A glutamate stands out on the helical face of the DUF3077 domain-containing protein from Pseudomonas: although charged, it lies among leucines of the antibody Fv modelled against it. Every structure here, and the direction of every change in binding, is computed and has not been confirmed by measurement.

Target: MIKPSPNPPAPESEENTGTPHRPCPIFTIRPDVDSETLLVHAYETLASANVMATELSSILTGPTCNLTLGIQQMIVLAQLSVNRVLDQLDSPQ

Starting Fv: VH: QITLKESGPTLVKPTQTLTLTCTFSGFSLGKGVRSISWIRQPPGKALEWLASILLKDLKNYNPSLKSRLTVTKDTSKNQVVLTMTNMDPVDTATYYCARLKSTYYAYWGQGTLVTVSS VL: DIQMTQSPSSLSTSVGDRVTITCRASQDLFNYLAWYQQKPGKAPKLLIYDADSLASGVASRFSGSGSGTDFTFTISSLQPEDVATYFCQQMVFGKPTFGQGTKLEIK

Co-folded model of the target and the binder:
């Protein structure tokens, strides 16, 4: 009878060996990027998605348009939330 | 204090390209500014948003005018530049640059009237 | 596109009168609506943001109210210097849009 293999051990990360290796750059965020910079990136991504949703809804009709507007509302709520936090982080300027 | 000022030609012929510059002071484009927008107002008509440029050169354009508009920034000069191609007499308007905070424009330039005629 | 309908389009009234202007949006703006004053040949001046918050340095006779799609701007006692065009603005959905304005004059 062949036993199922146990889960593999924790990844052999560079922190375990003390050797500096770069993680896979696809889909990682650099550890030296501060929270404000990340939030600005998120805000700008959401703002762009908001504009695209407006453009898409202008050429759609019926249920597909309604779905797009519903998605846009979710984008708007996230965008406004990120913007609120960014306002709290801004110095007076 | 925060200021913005528009500069550029006041008279343009049809089909020509308009280039306007917004010069600002009291803030830096590289320090958390959400966006600088270009907004125009034809005489006696409502304001119309044209374009915005954000911190990392992300650009949003009015979809009805997108093919005619380009916005850029020069952080070292504290400037944002609008280019609008193929001008027509219906584009005659006062052109403003303004700074967006949250969902509203708290700071506006004085505006520059651009007349498009032969 | 979000439609912003202001009413009335123009208004002529007397010093000391209460002025009321409405803005109706085609979609729910929550409370994210701004009001501006614009005098001839001048840039717009922000008066009210987030529907009911008074901008810095703006006189207390100006106020705003409403949420969702129906918003109201009020001048409690009209002053001579309040002769201007007033308009609403949203930046919730895609692009900023502006009301067409209400021209306020004194009789």
């Amino acid at each position: 009878m062949i036993k199922p293999s146990p889960n593999p051990p924790a990844p052999e990360s560079e922190e375990n060996t003390g050797t500096p290796h770069r993680p896979c750059p696809i889909f990682t965020i650099r550890p030296d990027v501060d929270s404000e910079t990340l939030l600005v990136h998120a805000y700008e991504t959401l703002a762009s998605a908001n504009v695209m949703a407006t453009e898409l809804s202008s050429i759609l009709t019926g249920p597909t348009c309604n779905l797009t507007l519903g998605i846009q509302q979710m984008i708007v709520l996230a965008q406004l939330s990120v913007n609120r936090v960014l306002d709290q982080l801004d110095s007076p300027q | 204090q925060i200021t913005l000022k528009e500069s550029g030609p006041t008279l343009v012929k049809p089909t020509q390209t308009l280039t306007l510059t917004c010069t600002f002071s009291g803030f830096s484009l590289g320090k958390g500014v959400r966006s600088i927008s270009w907004i125009r107002q034809p005489p006696g008509k409502a304001l119309e948003w044209l374009a915005s440029i954000l911190l990392k050169d992300l650009k949003n354009y009015n979809p009805s005018l997108k093919s005619r508009l380009t916005v850029t920034k020069d952080t070292s000069k504290n400037q944002v530049v609008l280019t609008m191609t193929n001008m027509d007499p219906v584009d005659t308007a006062t052109y403003y640059c303004a700074r967006l905070k949250s969902t509203y424009y708290a700071y506006w330039g004085q505006g520059t009237l651009v007349t498009v005629s032969s | 596109d979000i439609q912003m309908t202001q009413s009335p389009s123009s208004l002529s009234t007397s010093v000391g009168d209460r002025v009321t202007i409405t803005c109706r949006a085609s979609q729910d703006l929550f409370n994210y609506l701004a009001w501006y004053q614009q005098k001839p040949g001048k840039a717009p001046k922000l008066l009210i943001y987030d529907a009911d918050s008074l901008a810095s340095g703006v006189a207390s006779r100006f106020s705003g109210s409403g949420s969702g799609t129906d918003f109201t701007f009020t001048i409690s006692s009209l002053q001579p210097e309040d002769v201007a065009t007033y308009f609403c603005q949203q930046m919730v959905f895609g692009k900023p849009t502006f009301g067409q304005g209400t021209k306020l004059e004194i009789k």

Numbering runs sequentially along each chain. The glutamate is target E44, and its neighbours are heavy-chain L54, L55 and L58. Heavy-chain R34 pairs with target D87 and D90, while the light chain covers target V76, L77 and L80. Each design is compared with the reference, the best so far, beginning with the starting Fv.

Binding after light-chain F93Y is predicted to be stronger, and this design becomes the reference. The CDR-L3 phenylalanine rests against target Q72 and V76, whereas tyrosine keeps only V76. Its hydroxyl finds no evident partner, so the contacts do not explain the gain.

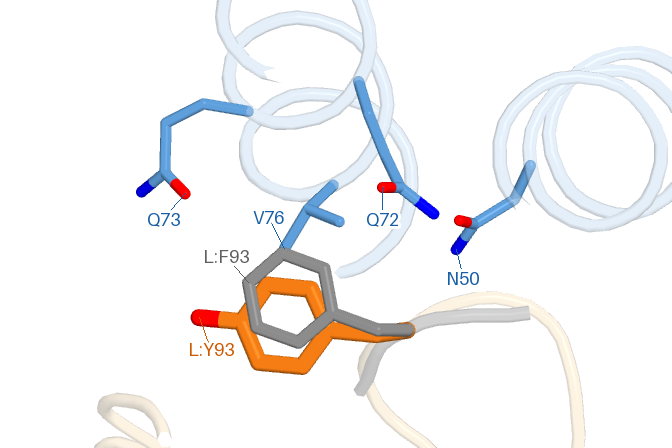
Light-chain F93Y beside target Q72 and V76, with the old side chain gray, the new one orange and target residues blue. These views use one predicted model apiece and draw its polar contacts as dashes; the description keeps to bonds found in a majority of the models.

If heavy-chain S102T is applied, predicted binding goes down. The CDR-H3 serine hydrogen-bonds to target N83, but threonine bonds to D87 instead, perhaps because its methyl group reorients the hydroxyl. The backbone hydrogen bond from heavy-chain K56 to target E44 also disappears.

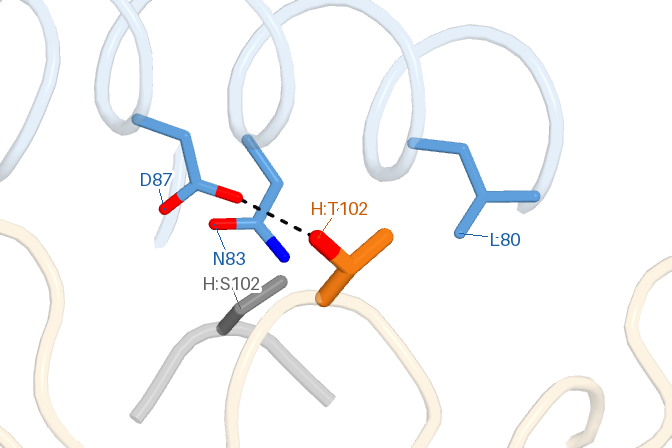
Heavy-chain S102T beside target N83 and D87.

With heavy-chain R34E + heavy-chain L55I + light-chain G94S, the modelled interaction is severely undermined. In the reference, the arginine forms salt bridges with target D87 and D90, the leucine touches V40, and the glycine backbone bonds to N50. The variant cannot be placed reliably. Repulsion between glutamate and the aspartates is plausible, but the replacements are not tested separately.

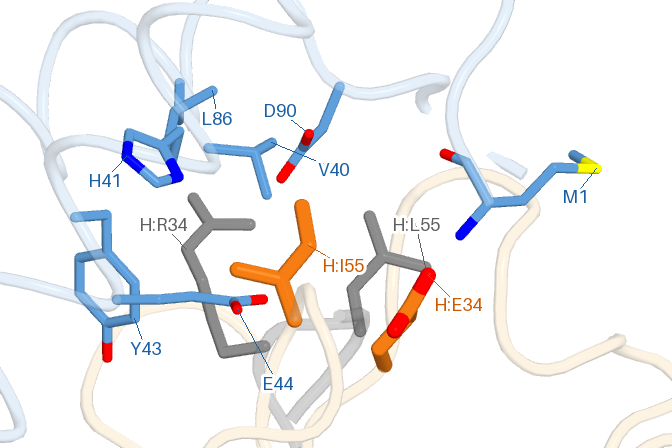
Heavy-chain R34E + L55I, overlaid on the reference pose near target V40, E44 and D90.

The light-chain G94F variant is likely to bind far less avidly than the reference. Glycine brings the CDR-L3 backbone within hydrogen-bonding distance of target N50, and with phenylalanine no convincing complex emerges. That close approach probably leaves no room for a ring, or requires a backbone shape that favors glycine.

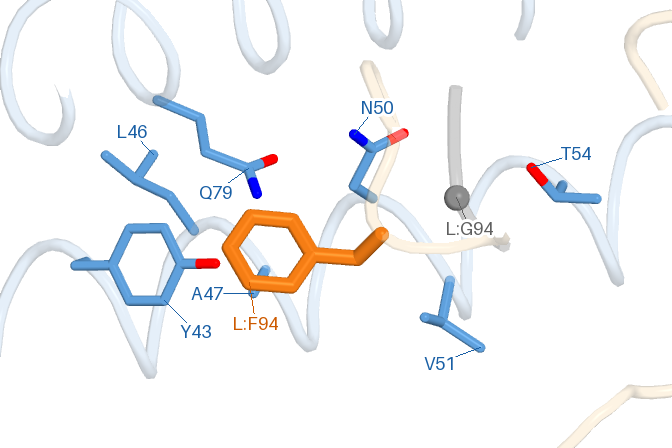
Light-chain G94F, overlaid on the reference pose near target N50, V51 and T54.

Relative to the reference, heavy-chain N60E makes the predicted interaction weaker. Either side chain at this CDR-H2 position lies against target V51, but heavy-chain S102 loses its hydrogen bond to target N83. A carboxylate may be costly to shield from water beside a valine.

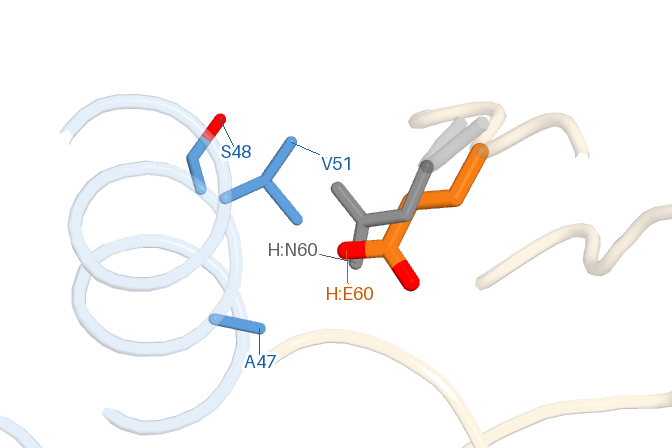
Heavy-chain N60E beside target S48 and V51.

Think of heavy-chain K101Q + light-chain M91I + light-chain G94W as a large downgrade to predicted binding. Neither the lysine nor the methionine has a steady target contact, whereas the glycine bonds to target N50. The variant has no dependable pose. Tryptophan is the leading suspect, given the result with phenylalanine, though the other replacements could disturb their loops.

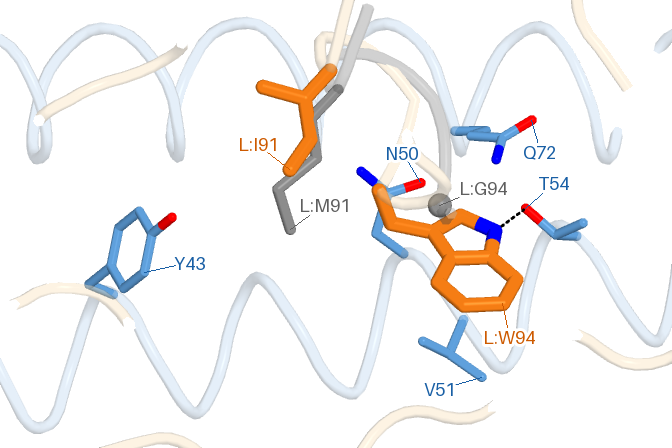
Light-chain G94W + M91I near target Y43, N50 and T54.

Binding after heavy-chain L55I + light-chain Y93F + light-chain G94H is expected to be much weaker. The design undoes the tyrosine replacement at target V76, alters the leucine at V40, and again puts a ring where glycine approaches N50. Its placement is uncertain. Crowding by histidine is a reasonable inference, but its share of the loss is unknown.

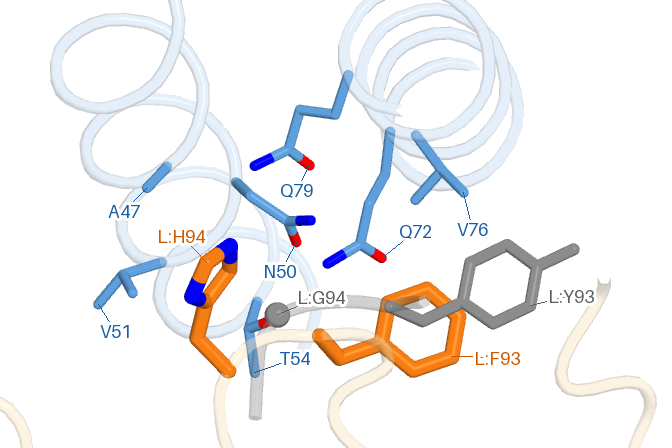
Light-chain G94H + Y93F near target N50, Q72 and V76.

If heavy-chain L54K is applied, computed binding falls sharply. The CDR-H2 leucine lies against target E44, so lysine might seem to offer a salt bridge, yet no reliable complex results. The position probably needs nonpolar packing, and a nearby opposite charge need not repay the cost of burying an ammonium group.

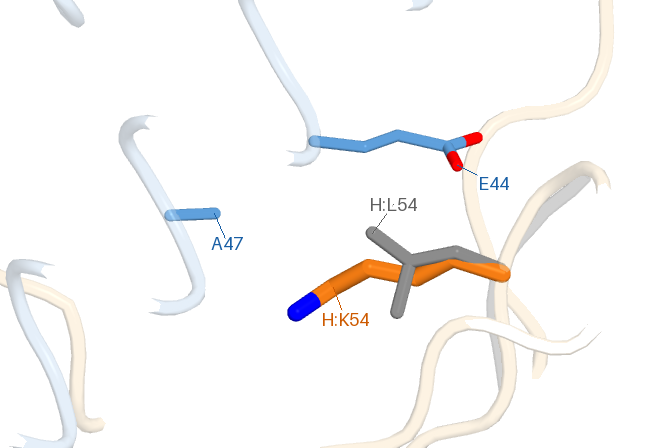
Heavy-chain L54K, overlaid on the reference pose near target E44 and A47.

Due to heavy-chain Y61L + light-chain Y93R + light-chain G94P, the predicted interaction is greatly undermined. The heavy-chain tyrosine has no lasting target contact, but the light-chain pair engages target V76 and N50. The variant finds no settled pose. Proline restricts the backbone and lacks an amide hydrogen, which could spoil the approach to N50, although the other replacements may contribute.

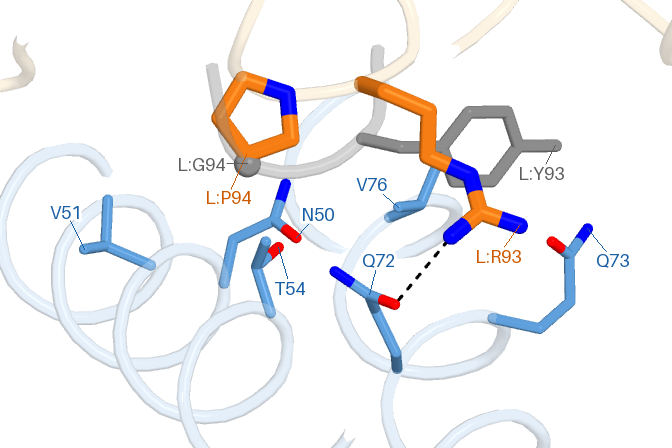
Light-chain Y93R + G94P near target N50, Q72 and V76.

The heavy-chain L54I + light-chain Y32G + light-chain Y93K variant is predicted to bind less avidly than the reference. Isoleucine still meets target E44, and lysine lies along Q72 and V76, but glycine gives up the CDR-L1 tyrosine's contact with L80. Heavy-chain K56 and L58 lose contacts with target E44, and heavy-chain S102 its bond to N83. The cost may be spread over both chains.

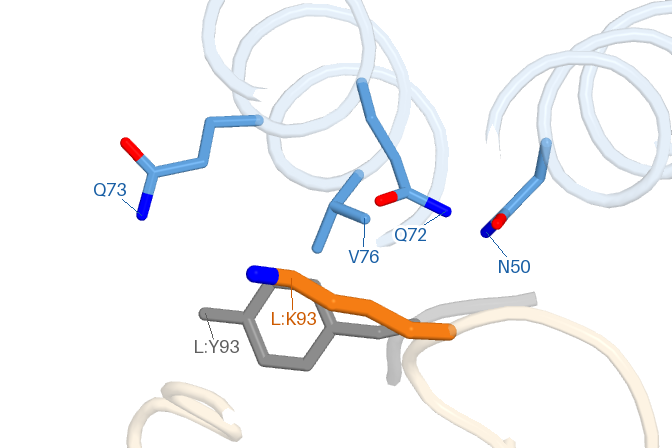
Light-chain Y93K beside target Q72 and V76.

Relative to the reference, light-chain F30L weakens the modelled interaction. The CDR-L1 phenylalanine spans target L77 and L80, while leucine only grazes L77. Hydrophobic character alone seems insufficient here without the reach of the ring.

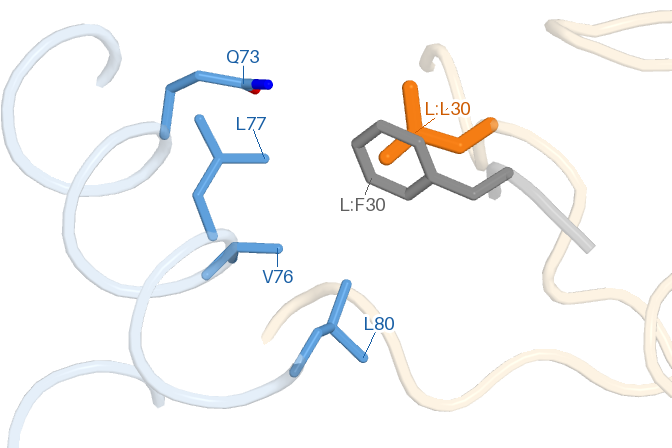
Light-chain F30L beside target L77 and L80.

Heavy-chain G32V amounts to a downgrade in predicted binding. The CDR-H1 glycine just brushes target D90, whereas valine meets E36 in a shifted pose. Heavy-chain R34 leaves target Y43, light-chain F30 leaves L77, and heavy-chain K56 loses its backbone bond to E44. The new contact apparently does not repay the displacement.

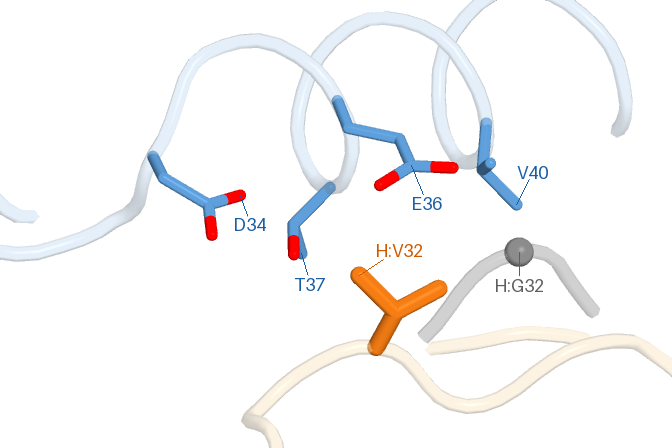
Heavy-chain G32V near target E36 and T37, with the old binder overlaid on the new pose.

Binding after heavy-chain L54M + heavy-chain K56L + light-chain K95P is computed to be stronger, and all three replacements pass into the reference. Methionine retains the contact with target E44. Leucine trades the lysine's hydrogen bond to target H41 for packing across V40, H41 and E44, and keeps the backbone bond to E44. Proline rests on target T54, where the light-chain lysine had no steady partner. Heavy-chain K31 also gains a salt bridge to target D34 and a hydrogen bond to T37. Broader packing may explain the gain, but no single replacement can be credited.

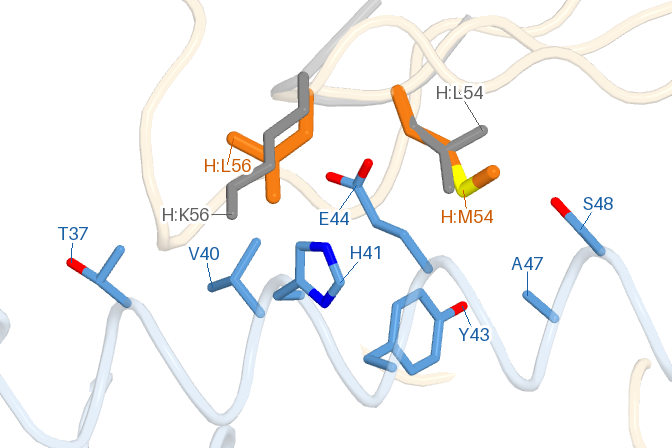
Heavy-chain K56L + L54M beside target V40, H41 and E44.

If heavy-chain S102N is applied, expected binding goes down. In the present reference, serine hydrogen-bonds to both target N83 and D87, and asparagine keeps only D87. As with threonine, the bond to N83 is lost, suggesting that a small, unbranched hydroxyl side chain fits best.

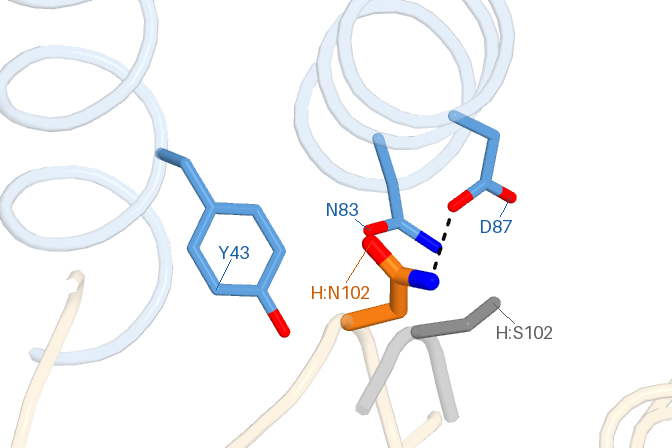
Heavy-chain S102N beside target N83 and D87.

Due to heavy-chain L58N, the predicted interaction is reinforced, and this design becomes the reference. Leucine merely lies against target E44, while asparagine preserves that contact and adds a hydrogen bond. An amide of similar size probably suits this side of the carboxylate better than a hydrocarbon does.

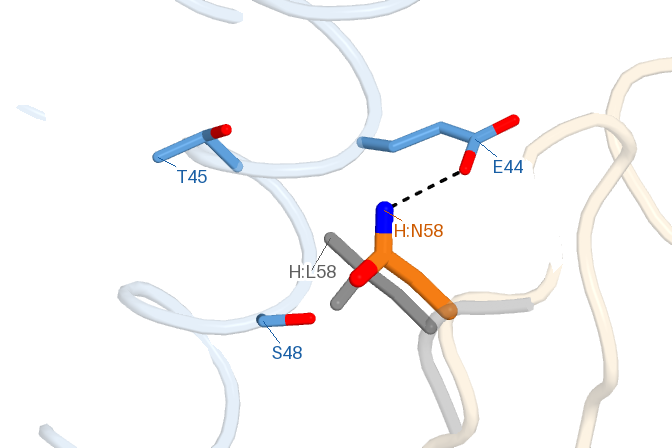
Heavy-chain L58N beside target E44, T45 and S48.

The heavy-chain N60D + light-chain Y93N + light-chain P95D variant is expected to bind far less avidly than the reference. The replaced asparagine hydrogen-bonds to target S48 and touches V51, the tyrosine covers Q72 and V76, and the proline meets T54. No trustworthy pose remains. Lost packing and added negative charge against an acidic surface may both matter.

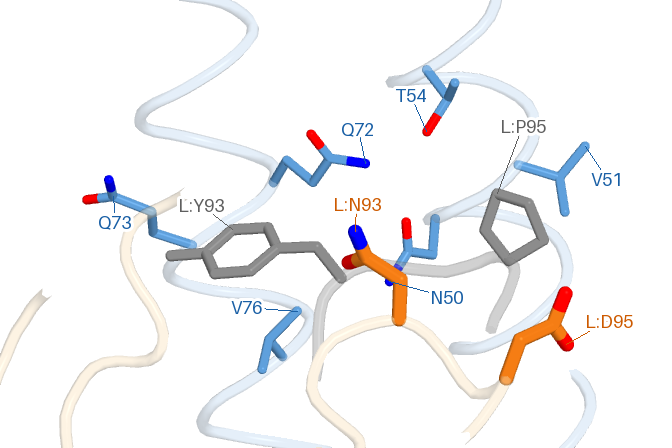
Light-chain Y93N + P95D near target T54, Q72 and V76.

Relative to the reference, heavy-chain R34Q makes the computed interaction weaker. The CDR-H1 arginine lies along target Y43 and L86, hydrogen-bonds to N83, and pairs with D87 and D90. Glutamine, shorter and neutral, holds none of these. Heavy-chain V33 takes up the packing against Y43 and L86 but cannot supply the charge, and heavy-chain K31 and S102 lose their links to target D34 and D87, respectively.

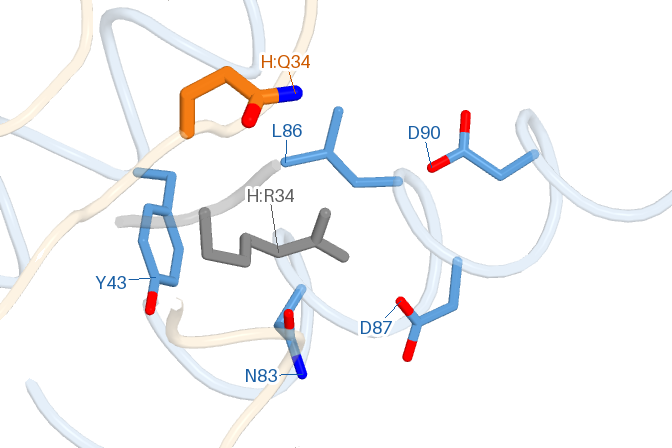
Heavy-chain R34Q near target Y43, D87 and D90.

Think of heavy-chain R34T as a large downgrade to predicted binding. The arginine's contacts again vanish, and heavy-chain V33 again covers target Y43 and L86. Heavy-chain K31 loses its bonds to target D34 and T37, and heavy-chain S102 its bond to D87. Lost reach and charge probably matter, though the contacts do not clearly explain why threonine costs more than glutamine.

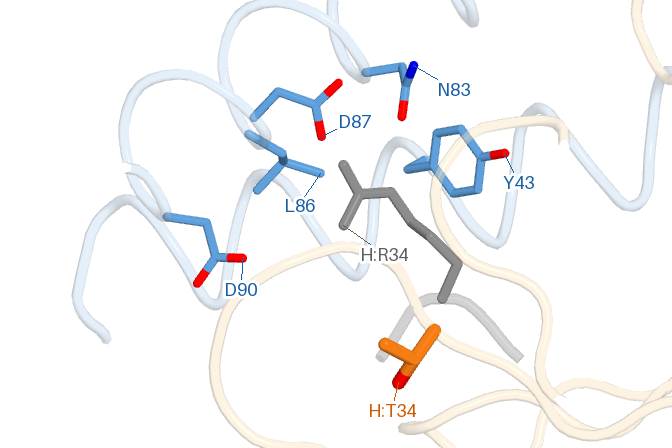
Heavy-chain R34T near target Y43, D87 and D90.

The best design overall carries heavy-chain L54M + K56L + L58N and light-chain F93Y + K95P. It is predicted to bind far better than the starting Fv, and its interface is modelled with confidence.

Final Fv: VH: QITLKESGPTLVKPTQTLTLTCTFSGFSLGKGVRSISWIRQPPGKALEWLASIMLLDNKNYNPSLKSRLTVTKDTSKNQVVLTMTNMDPVDTATYYCARLKSTYYAYWGQGTLVTVSS VL: DIQMTQSPSSLSTSVGDRVTITCRASQDLFNYLAWYQQKPGKAPKLLIYDADSLASGVASRFSGSGSGTDFTFTISSLQPEDVATYFCQQMVYGPPTFGQGTKLEIK

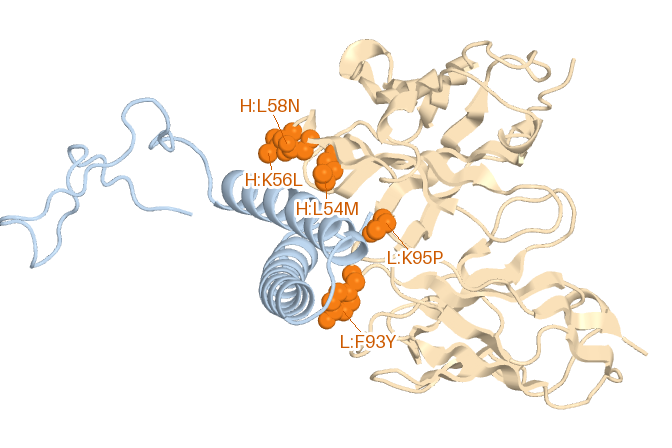
The final complex, with the target pale blue, the binder pale orange and side chains that differ from the start as orange spheres.

Against this target, the predictions favor a long, positive arginine at heavy-chain 34 for target D87 and D90, with a small serine at heavy-chain 102 bridging N83 and D87. Around target V40, H41 and E44, they favor nonpolar side chains at heavy-chain 54 to 56, backbone hydrogen bonds to E44, and an amide at heavy-chain 58. Neutral asparagine at heavy-chain 60 suits target S48 and V51.

On the light chain, they favor aromatic rings at 30, 32 and 93 over target V76, L77 and L80, glycine at 94 beside N50, and proline at 95 against T54, although positions 32 and 95 are tested only in combinations. They disfavor lysine at heavy-chain 54, acids at heavy-chain 34 or 60, added bulk at heavy-chain 32, and every design that replaces light-chain G94.